Q: A lone tryptophan sits among the tyrosines of this site, on a peptidoglycan binding-like domain-containing protein from the unclassified Parcubacteria group.

The target is: MGESICTDEYLKEYIKYGRKNNPEEVTKLQEFLNNYMGEALPLTGFYGQLTREAVNRFQVRYSDEVLVPWLPYGLQSATTPTGYVYKTTKRWINMLVCSVLNLPIPPLP

The starting 82-residue minibinder is: SERERRIRREVEELAEELFNGEITPIQFYMSALEIIEVNGLSKSEARSLIRSYFRRAERYFARRSPRDHRYFRQYLRILFGD

This is the structural model for those sequences.
Amino acid sequence: MGESICTDEYLKEYIKYGRKNNPEEVTKLQEFLNNYMGEALPLTGFYGQLTREAVNRFQVRYSDEVLVPWLPYGLQSATTPTGYVYKTTKRWINMLVCSVLNLPIPPLP
Amino acid sequence: SERERRIRREVEELAEELFNGEITPIQFYMSALEIIEVNGLSKSEARSLIRSYFRRAERYFARRSPRDHRYFRQYLRILFGD
């Protein structure tokens, strides 16, 4: 019961604004942002401007976990969102959905 | 090889977006890293390829945007020790 029900990563692929994305993964991202951030995104599976803005808010909110690790790799500031659900952002979303996964910080870059 | 040519084509398309200001330098870096990792290049080949595109960006902006020129010089310094 409880946390033992979640056994794998919620998002399995990277999701990047302006790139080719798996619509099923984008829909899951939109559901996450609605549930965890109180966004009101339509569940379109399309990574458009509304979804990018919501991801940007998520990244700034959790800057310590998802943006700060990129400062040594040229990110301009701790409050500069990327709109990319890549290594650190994907990990953090998956940890928020299923805390028992204990996902390590991925090797960067 | 055909794989290397495809990778270079894909990264070249990203570079055009970077030069047009459609993506930021960090967005270019993240997307190029994924392309390289998916296609199984060695770490030294990946590093060399990405460095070459940042050098091209530095040269491109040197006479077009002093601000962007400084950003790419900083990226080269931070990422590659240049």

How do they meet?

A: That tryptophan, W70, joins target T82, Y84 and Y86 around binder M30 on helix 2. Binder E17 and E34 form salt bridges with target R19 and K16 respectively, while helix 4 lies against target Y73 and G74. All structures and outcomes here are computed, not measured.

Q: Is L14Y+E34G predicted to improve on the starting baseline?

A: No, it is a large step backward. In the baseline, binder L14, on helix 1, rests against target R19, and binder E34 meets target Y14 and K16. The candidate has no reliable pose. Glycine removes a charge and may loosen helix 2, but either mutation could be responsible.

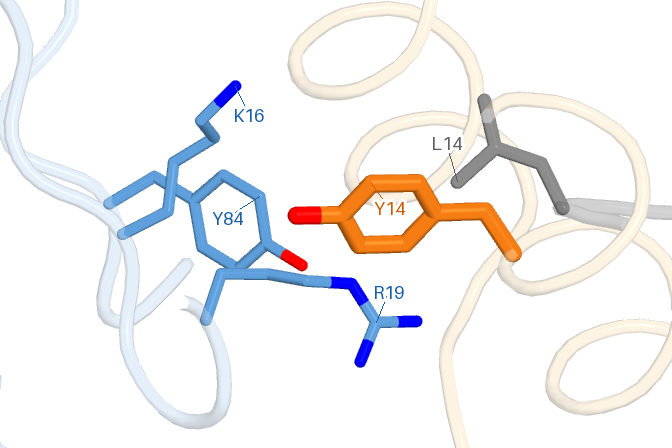
L14Y near target K16, R19 and Y84, with the old side chain gray, the new one orange and target residues blue. The close-ups each come from a single predicted structure, whose polar contacts are dashed; some don't hold up in repeat predictions, and the text doesn't count them.

Q: Should Q27V+M30I bind worse than the baseline?

A: Yes, far worse in the prediction, with no dependable placement. Binder Q27 normally hydrogen-bonds to the backbone of target T82, which valine's side chain cannot do. Branched isoleucine may also fit poorly where flexible methionine meets target W70.

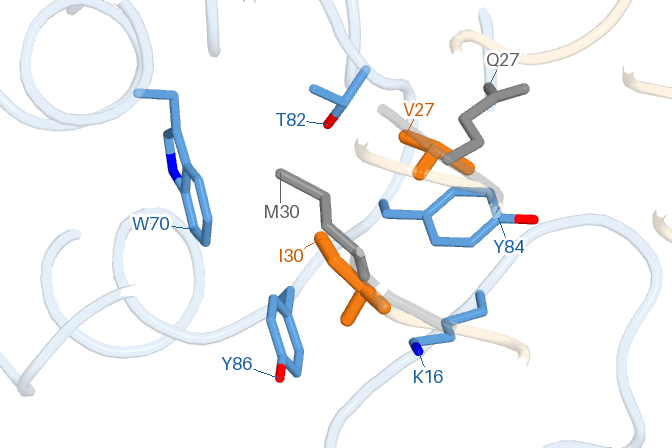
Q27V+M30I with target K16, W70, T82, Y84 and Y86.

Q: I23W+E37W: gain, loss, or wash?

A: A large predicted loss. Binder I23, in a loop, only grazes target Y84, and binder E37, on helix 2, skims target Y86 and K87. These margins may lack room for tryptophan, though the candidate's pose is too uncertain to tell.

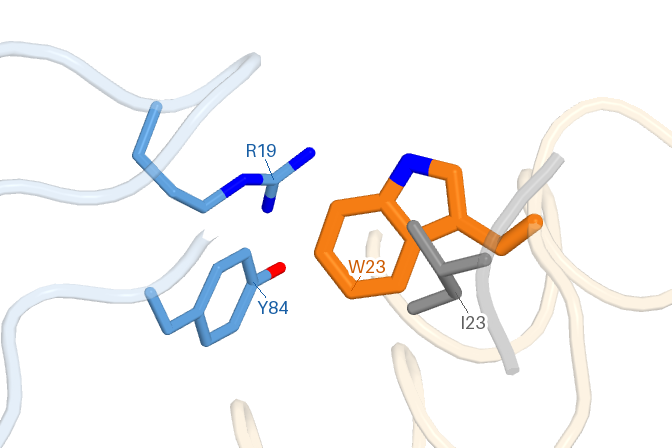
I23W laid onto the earlier design's pose, beside target R19 and Y84.

Q: Is H69Y+Q74M worth making?

A: Probably, yes. A gain in binding is predicted, and this becomes the baseline. Neither helix 4 position has a steady contact beforehand. Binder Y69 still has none, but M74 now lies against target Y73, plausibly because methionine suits an aromatic face. Binder I26 and Y71 also meet that ring, and binder Y75 moves its backbone hydrogen bond from target G74 to Y73. Neither mutation can be credited alone.

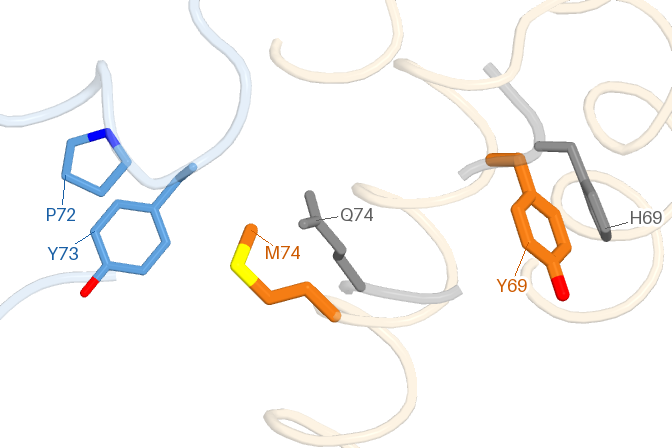
H69Y+Q74M with target P72 and Y73, the old binder laid onto the new pose.

Q: Does Q27E+Y75M reduce affinity?

A: Yes, predicted affinity drops sharply. Binder residue 27 leaves target T82 and Y84 for a salt bridge with target R52, while binder M75 loses the tyrosine's hydrogen bond and packing with target Y73. The pose shifts, and the new charge pair apparently fails to compensate.

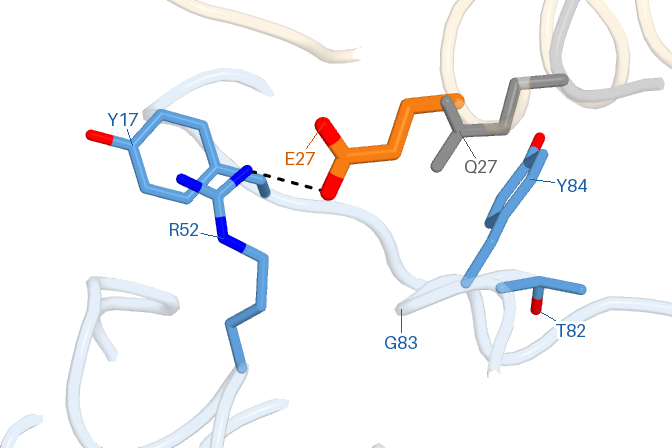
Q27E with target Y17, R52, T82 and Y84.

Q: Is I23F+M30K expected to beat the baseline?

A: No, it falls far behind, without a credible pose. Binder I23 is peripheral, whereas M30 nestles among the target's aromatic rings. Burying a lysine charge there is probably costly, although the phenylalanine may contribute.

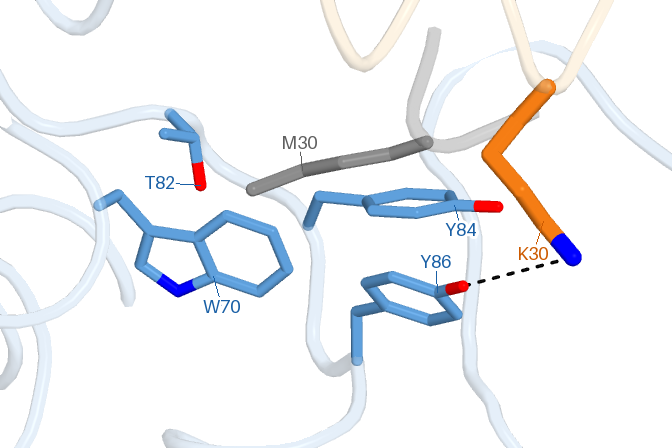
M30K with target W70, T82, Y84 and Y86.

Q: Should Y71F+Y75L weaken binding?

A: Yes, it is modelled as weaker than the baseline. On binder helix 4, residue 71 moves from target Y73 and G74 to Q76, and binder L75 cannot keep the hydrogen bond to the target Y73 backbone. Binder Q27 also loses its contacts, so the cost may extend to helix 2.

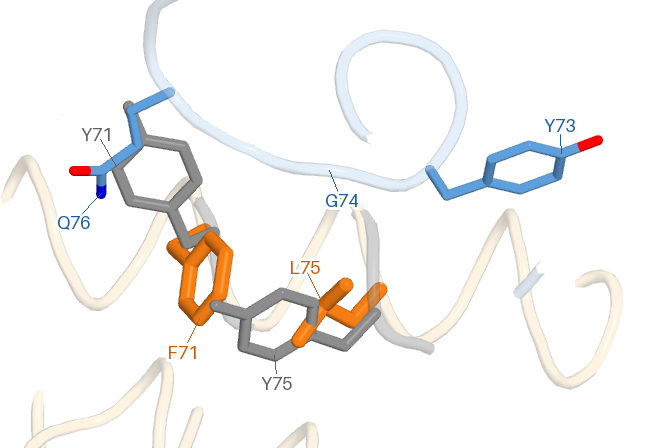
Y71F+Y75L with target Y73, G74 and Q76, the old binder laid onto the new pose.

Q: Gain, loss, or wash for Q27N+M30H?

A: A heavy computed loss, with no trustworthy pose. Asparagine may be too short to reach the target T82 backbone, and histidine too rigid and polar for the patch by target W70. Their effects cannot be separated.

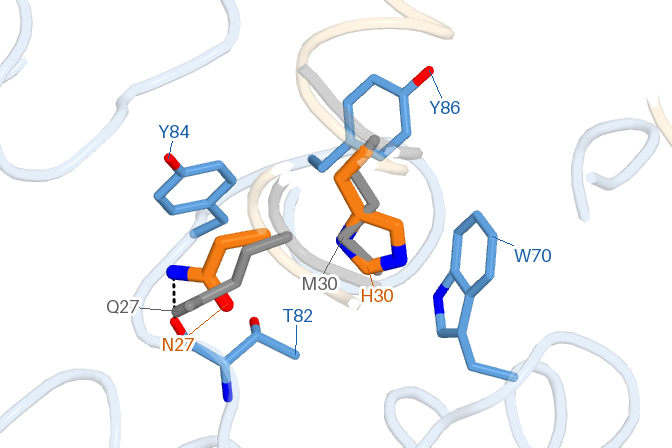
Q27N+M30H with target W70, T82, Y84 and Y86.

Q: What about I50F+P66S, is it worth it?

A: Probably, yes. Predicted binding improves, and both mutations join the baseline. They sit on helices 3 and 4, and neither position steadily touches the target, before or after. Binder S31 regains a hydrogen bond to target Y84, and binder I78 leaves target P109, but the contacts do not really explain the gain.

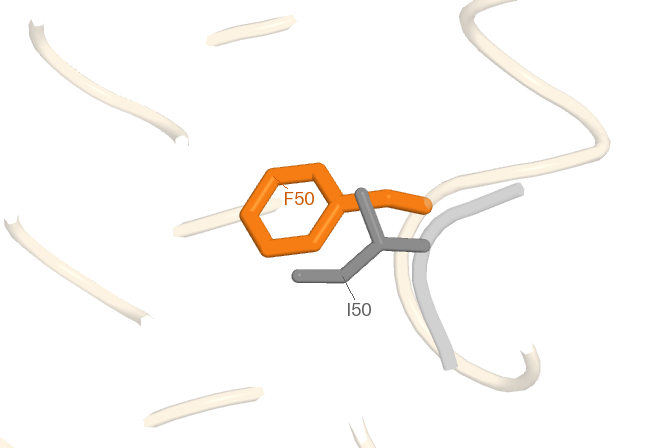
I50F, with no target residue close enough to be drawn.

Q: Does E34Q+M74E lower affinity?

A: Yes, greatly, by prediction. Binder Q34 stays against target Y14 but forfeits the salt bridge to target K16, and binder E74 loses methionine's contact with target Y73. The removed charge and the added one could each hurt.

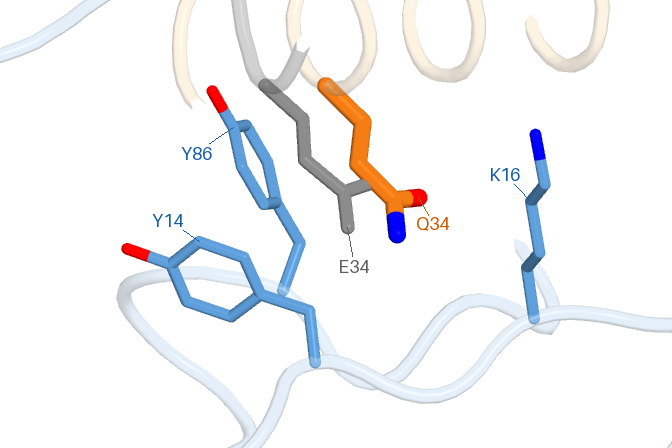
E34Q with target Y14, K16 and Y86.

Q: Is R67Q+M74Y a predicted improvement?

A: No, a major step backward. Binder R67, on helix 4, hydrogen-bonds to the backbone of target G74 and L75, whereas the shorter glutamine merely brushes target Q76. Binder Y74 still meets target Y73. The lost bonds are a plausible cause, but so is the bulkier ring.

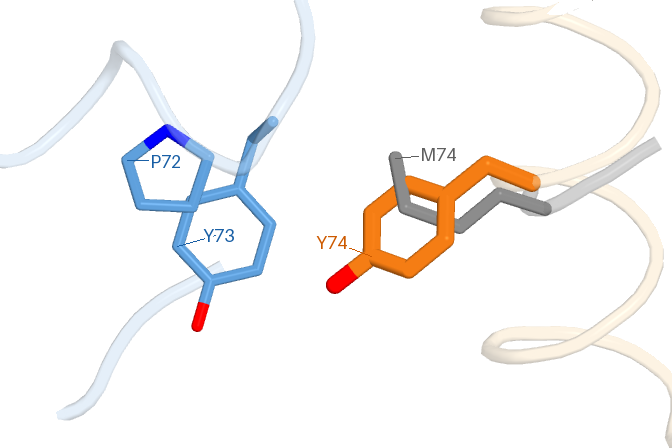
M74Y with target P72 and Y73.

Q: Should M30L+Y71H bind less well than the baseline?

A: Yes, it is expected to bind much less well. Binder L30 keeps methionine's neighbours, so its contacts reveal no defect. Binder H71 retains target G74 but loses Y73, a ring that binder I26 and Y29 also leave. That broader loosening may matter, whichever mutation causes it.

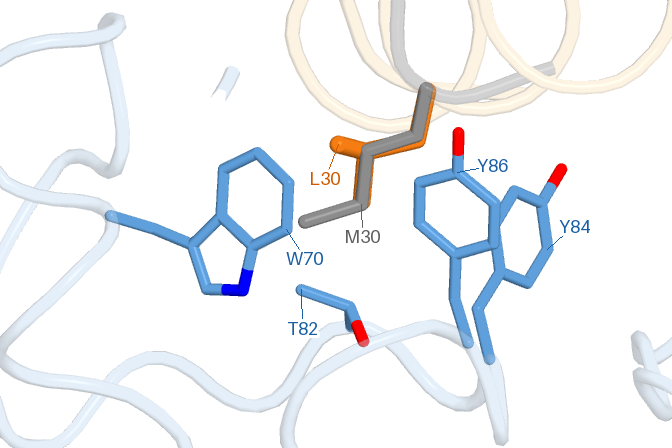
M30L with target W70, T82, Y84 and Y86.

Q: And Y71I+I78S: gain, loss, or wash?

A: A predicted wash, so the baseline stays. Both helix 4 positions give up target Y73, while binder M74 adds contact with target P72. Their packing on that ring seems dispensable, or is compensated.

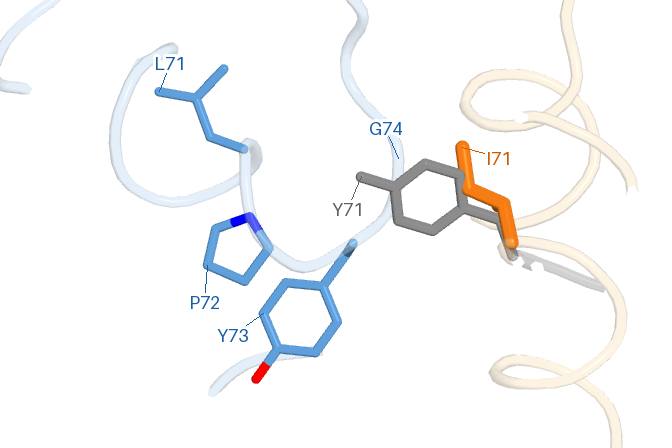
Y71I with target L71, P72, Y73 and G74.

Q: Would E17Y+Y29R be worthwhile?

A: Probably not, as binding is predicted to fall steeply. Binder residue 17, on helix 1, trades its salt bridge with target R19 for contacts with target N21 and P23. Binder R29 loses the ring's packing against target Y73 and P109, and the whole pose differs. A charge may be unwelcome on that nonpolar surface.

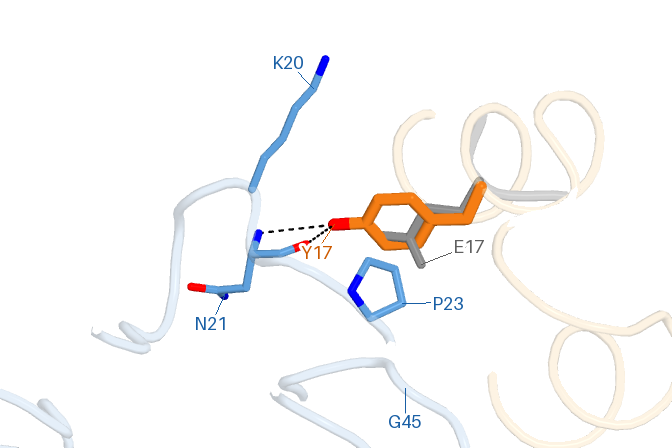
E17Y with target K20, N21 and P23, the old binder laid onto the new pose.

Q: Does E17H+E37Q cost affinity?

A: Yes, modelled affinity declines. Binder H17 loses the salt bridge to target R19, and binder Q37 loses the hydrogen bond that E37 makes to target Y14 in this baseline. Binder E34 picks up target R19, apparently without making up the difference.

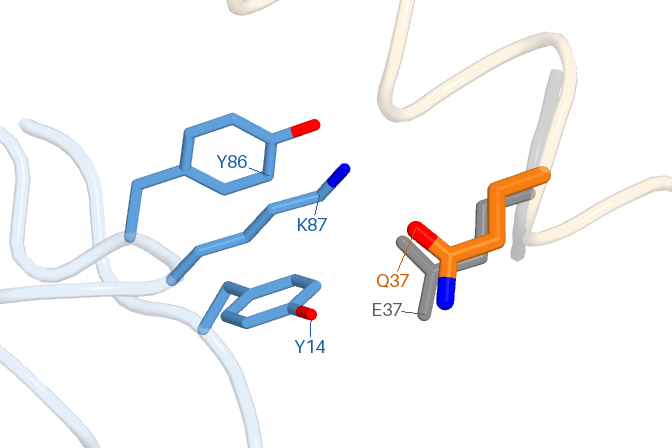
E37Q with target Y14, Y86 and K87.

Q: Is L14V+L33Y predicted to do better than the baseline?

A: No, it is a long step backward. Binder V14 settles against target R19, which leucine only grazes in this baseline. On helix 2, binder Y33 keeps leucine's contact with target P109 and adds K87. However, binder Y29 leaves target Y73 and binder E37 leaves target Y14, so the larger ring may displace its neighbours.

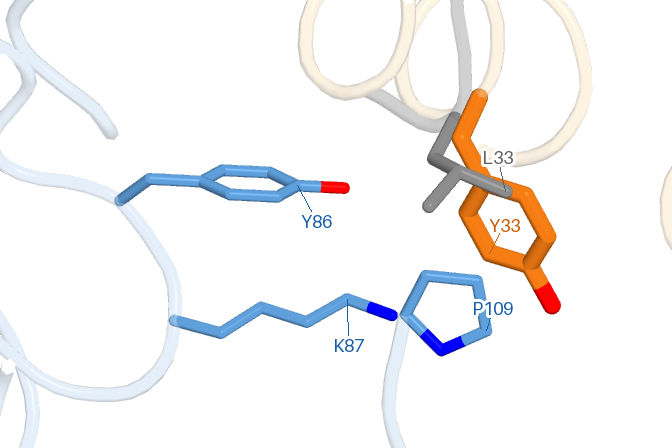
L33Y with target Y86, K87 and P109.

Q: Should Y29F+Y71N bind worse than the baseline?

A: No, it is expected to bind better, and it becomes the baseline. Binder F29 keeps target Y73 and P109, suggesting that the ring suffices without its hydroxyl. Binder N71 leaves target Y73 and only skims G74, while binder M74 gains target P72. Which mutation helps is unresolved.

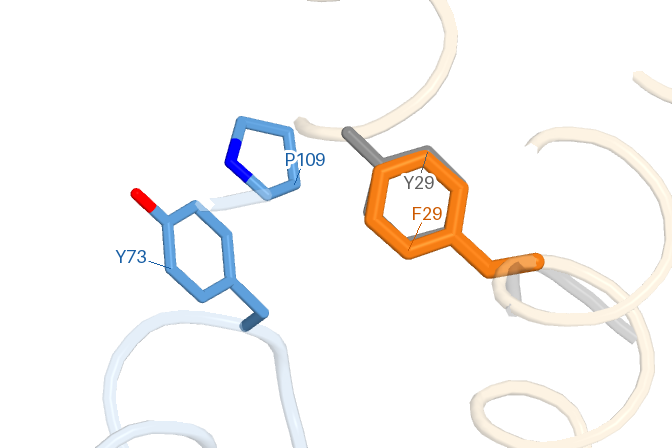
Y29F with target Y73 and P109.

Q: E17Q+E37Q: gain, loss, or wash?

A: A computed wash, leaving the baseline unchanged. Binder Q17 swaps the salt bridge with target R19 for a hydrogen bond to the target G18 backbone. Binder Q37 loses its hydrogen bond to target Y14, and binder E34 switches from target K16 to R19. Glutamine may suit position 17 better than the histidine in E17H+E37Q, though the two candidates start from different baselines.

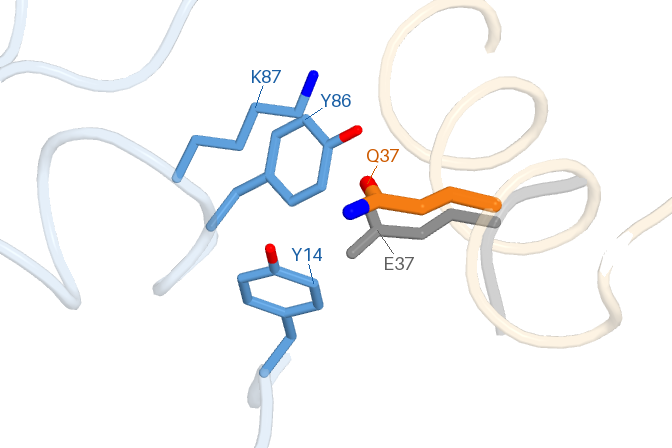
E37Q beside target Y14, Y86 and K87.

Q: Which design comes out best overall?

A: The one carrying Y29F+I50F+P66S+H69Y+Y71N+Q74M. It is predicted to bind far better than the starting design, with a confidently modelled interface.

Its sequence is: SERERRIRREVEELAEELFNGEITPIQFFMSALEIIEVNGLSKSEARSLFRSYFRRAERYFARRSSRDYRNFRMYLRILFGD

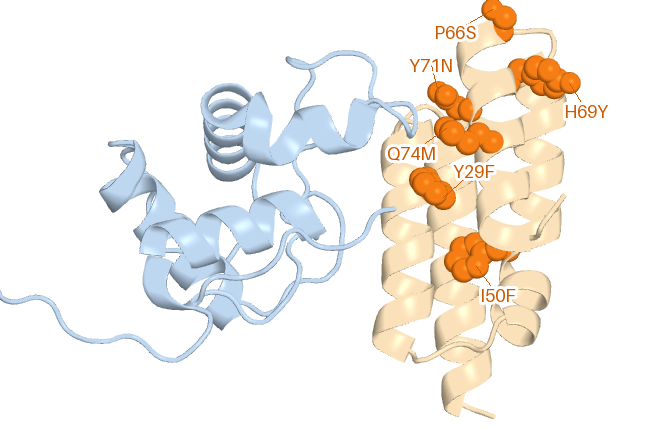
The whole final complex, target pale blue and binder pale orange, with the side chains that differ from the start as orange spheres.

Q: So what does this target want from a binder?

A: On binder helix 2, the predictions favor methionine at 30 among target W70, T82, Y84 and Y86, glutamine at 27 to reach the target T82 backbone, and glutamate at 34 for target K16. They also favor nonpolar cover for target P72, Y73 and P109, supplied by binder I26, L33, M74 and an aromatic ring at 29. On helix 4, binder R67 and Y75 offer long hydrogen-bond donors to the backbone of the target loop from Y73 to Q76. Binder positions 71 and 78 look more forgiving, and 17 and 37 tolerate glutamine together.

The predictions disfavor replacing binder M30, even with leucine or isoleucine, putting a charge at 29 or 74, removing the charge at 34, and adding bulky rings at 14, 23, 33 or 37. Because every candidate pairs two mutations, each of these preferences remains an inference.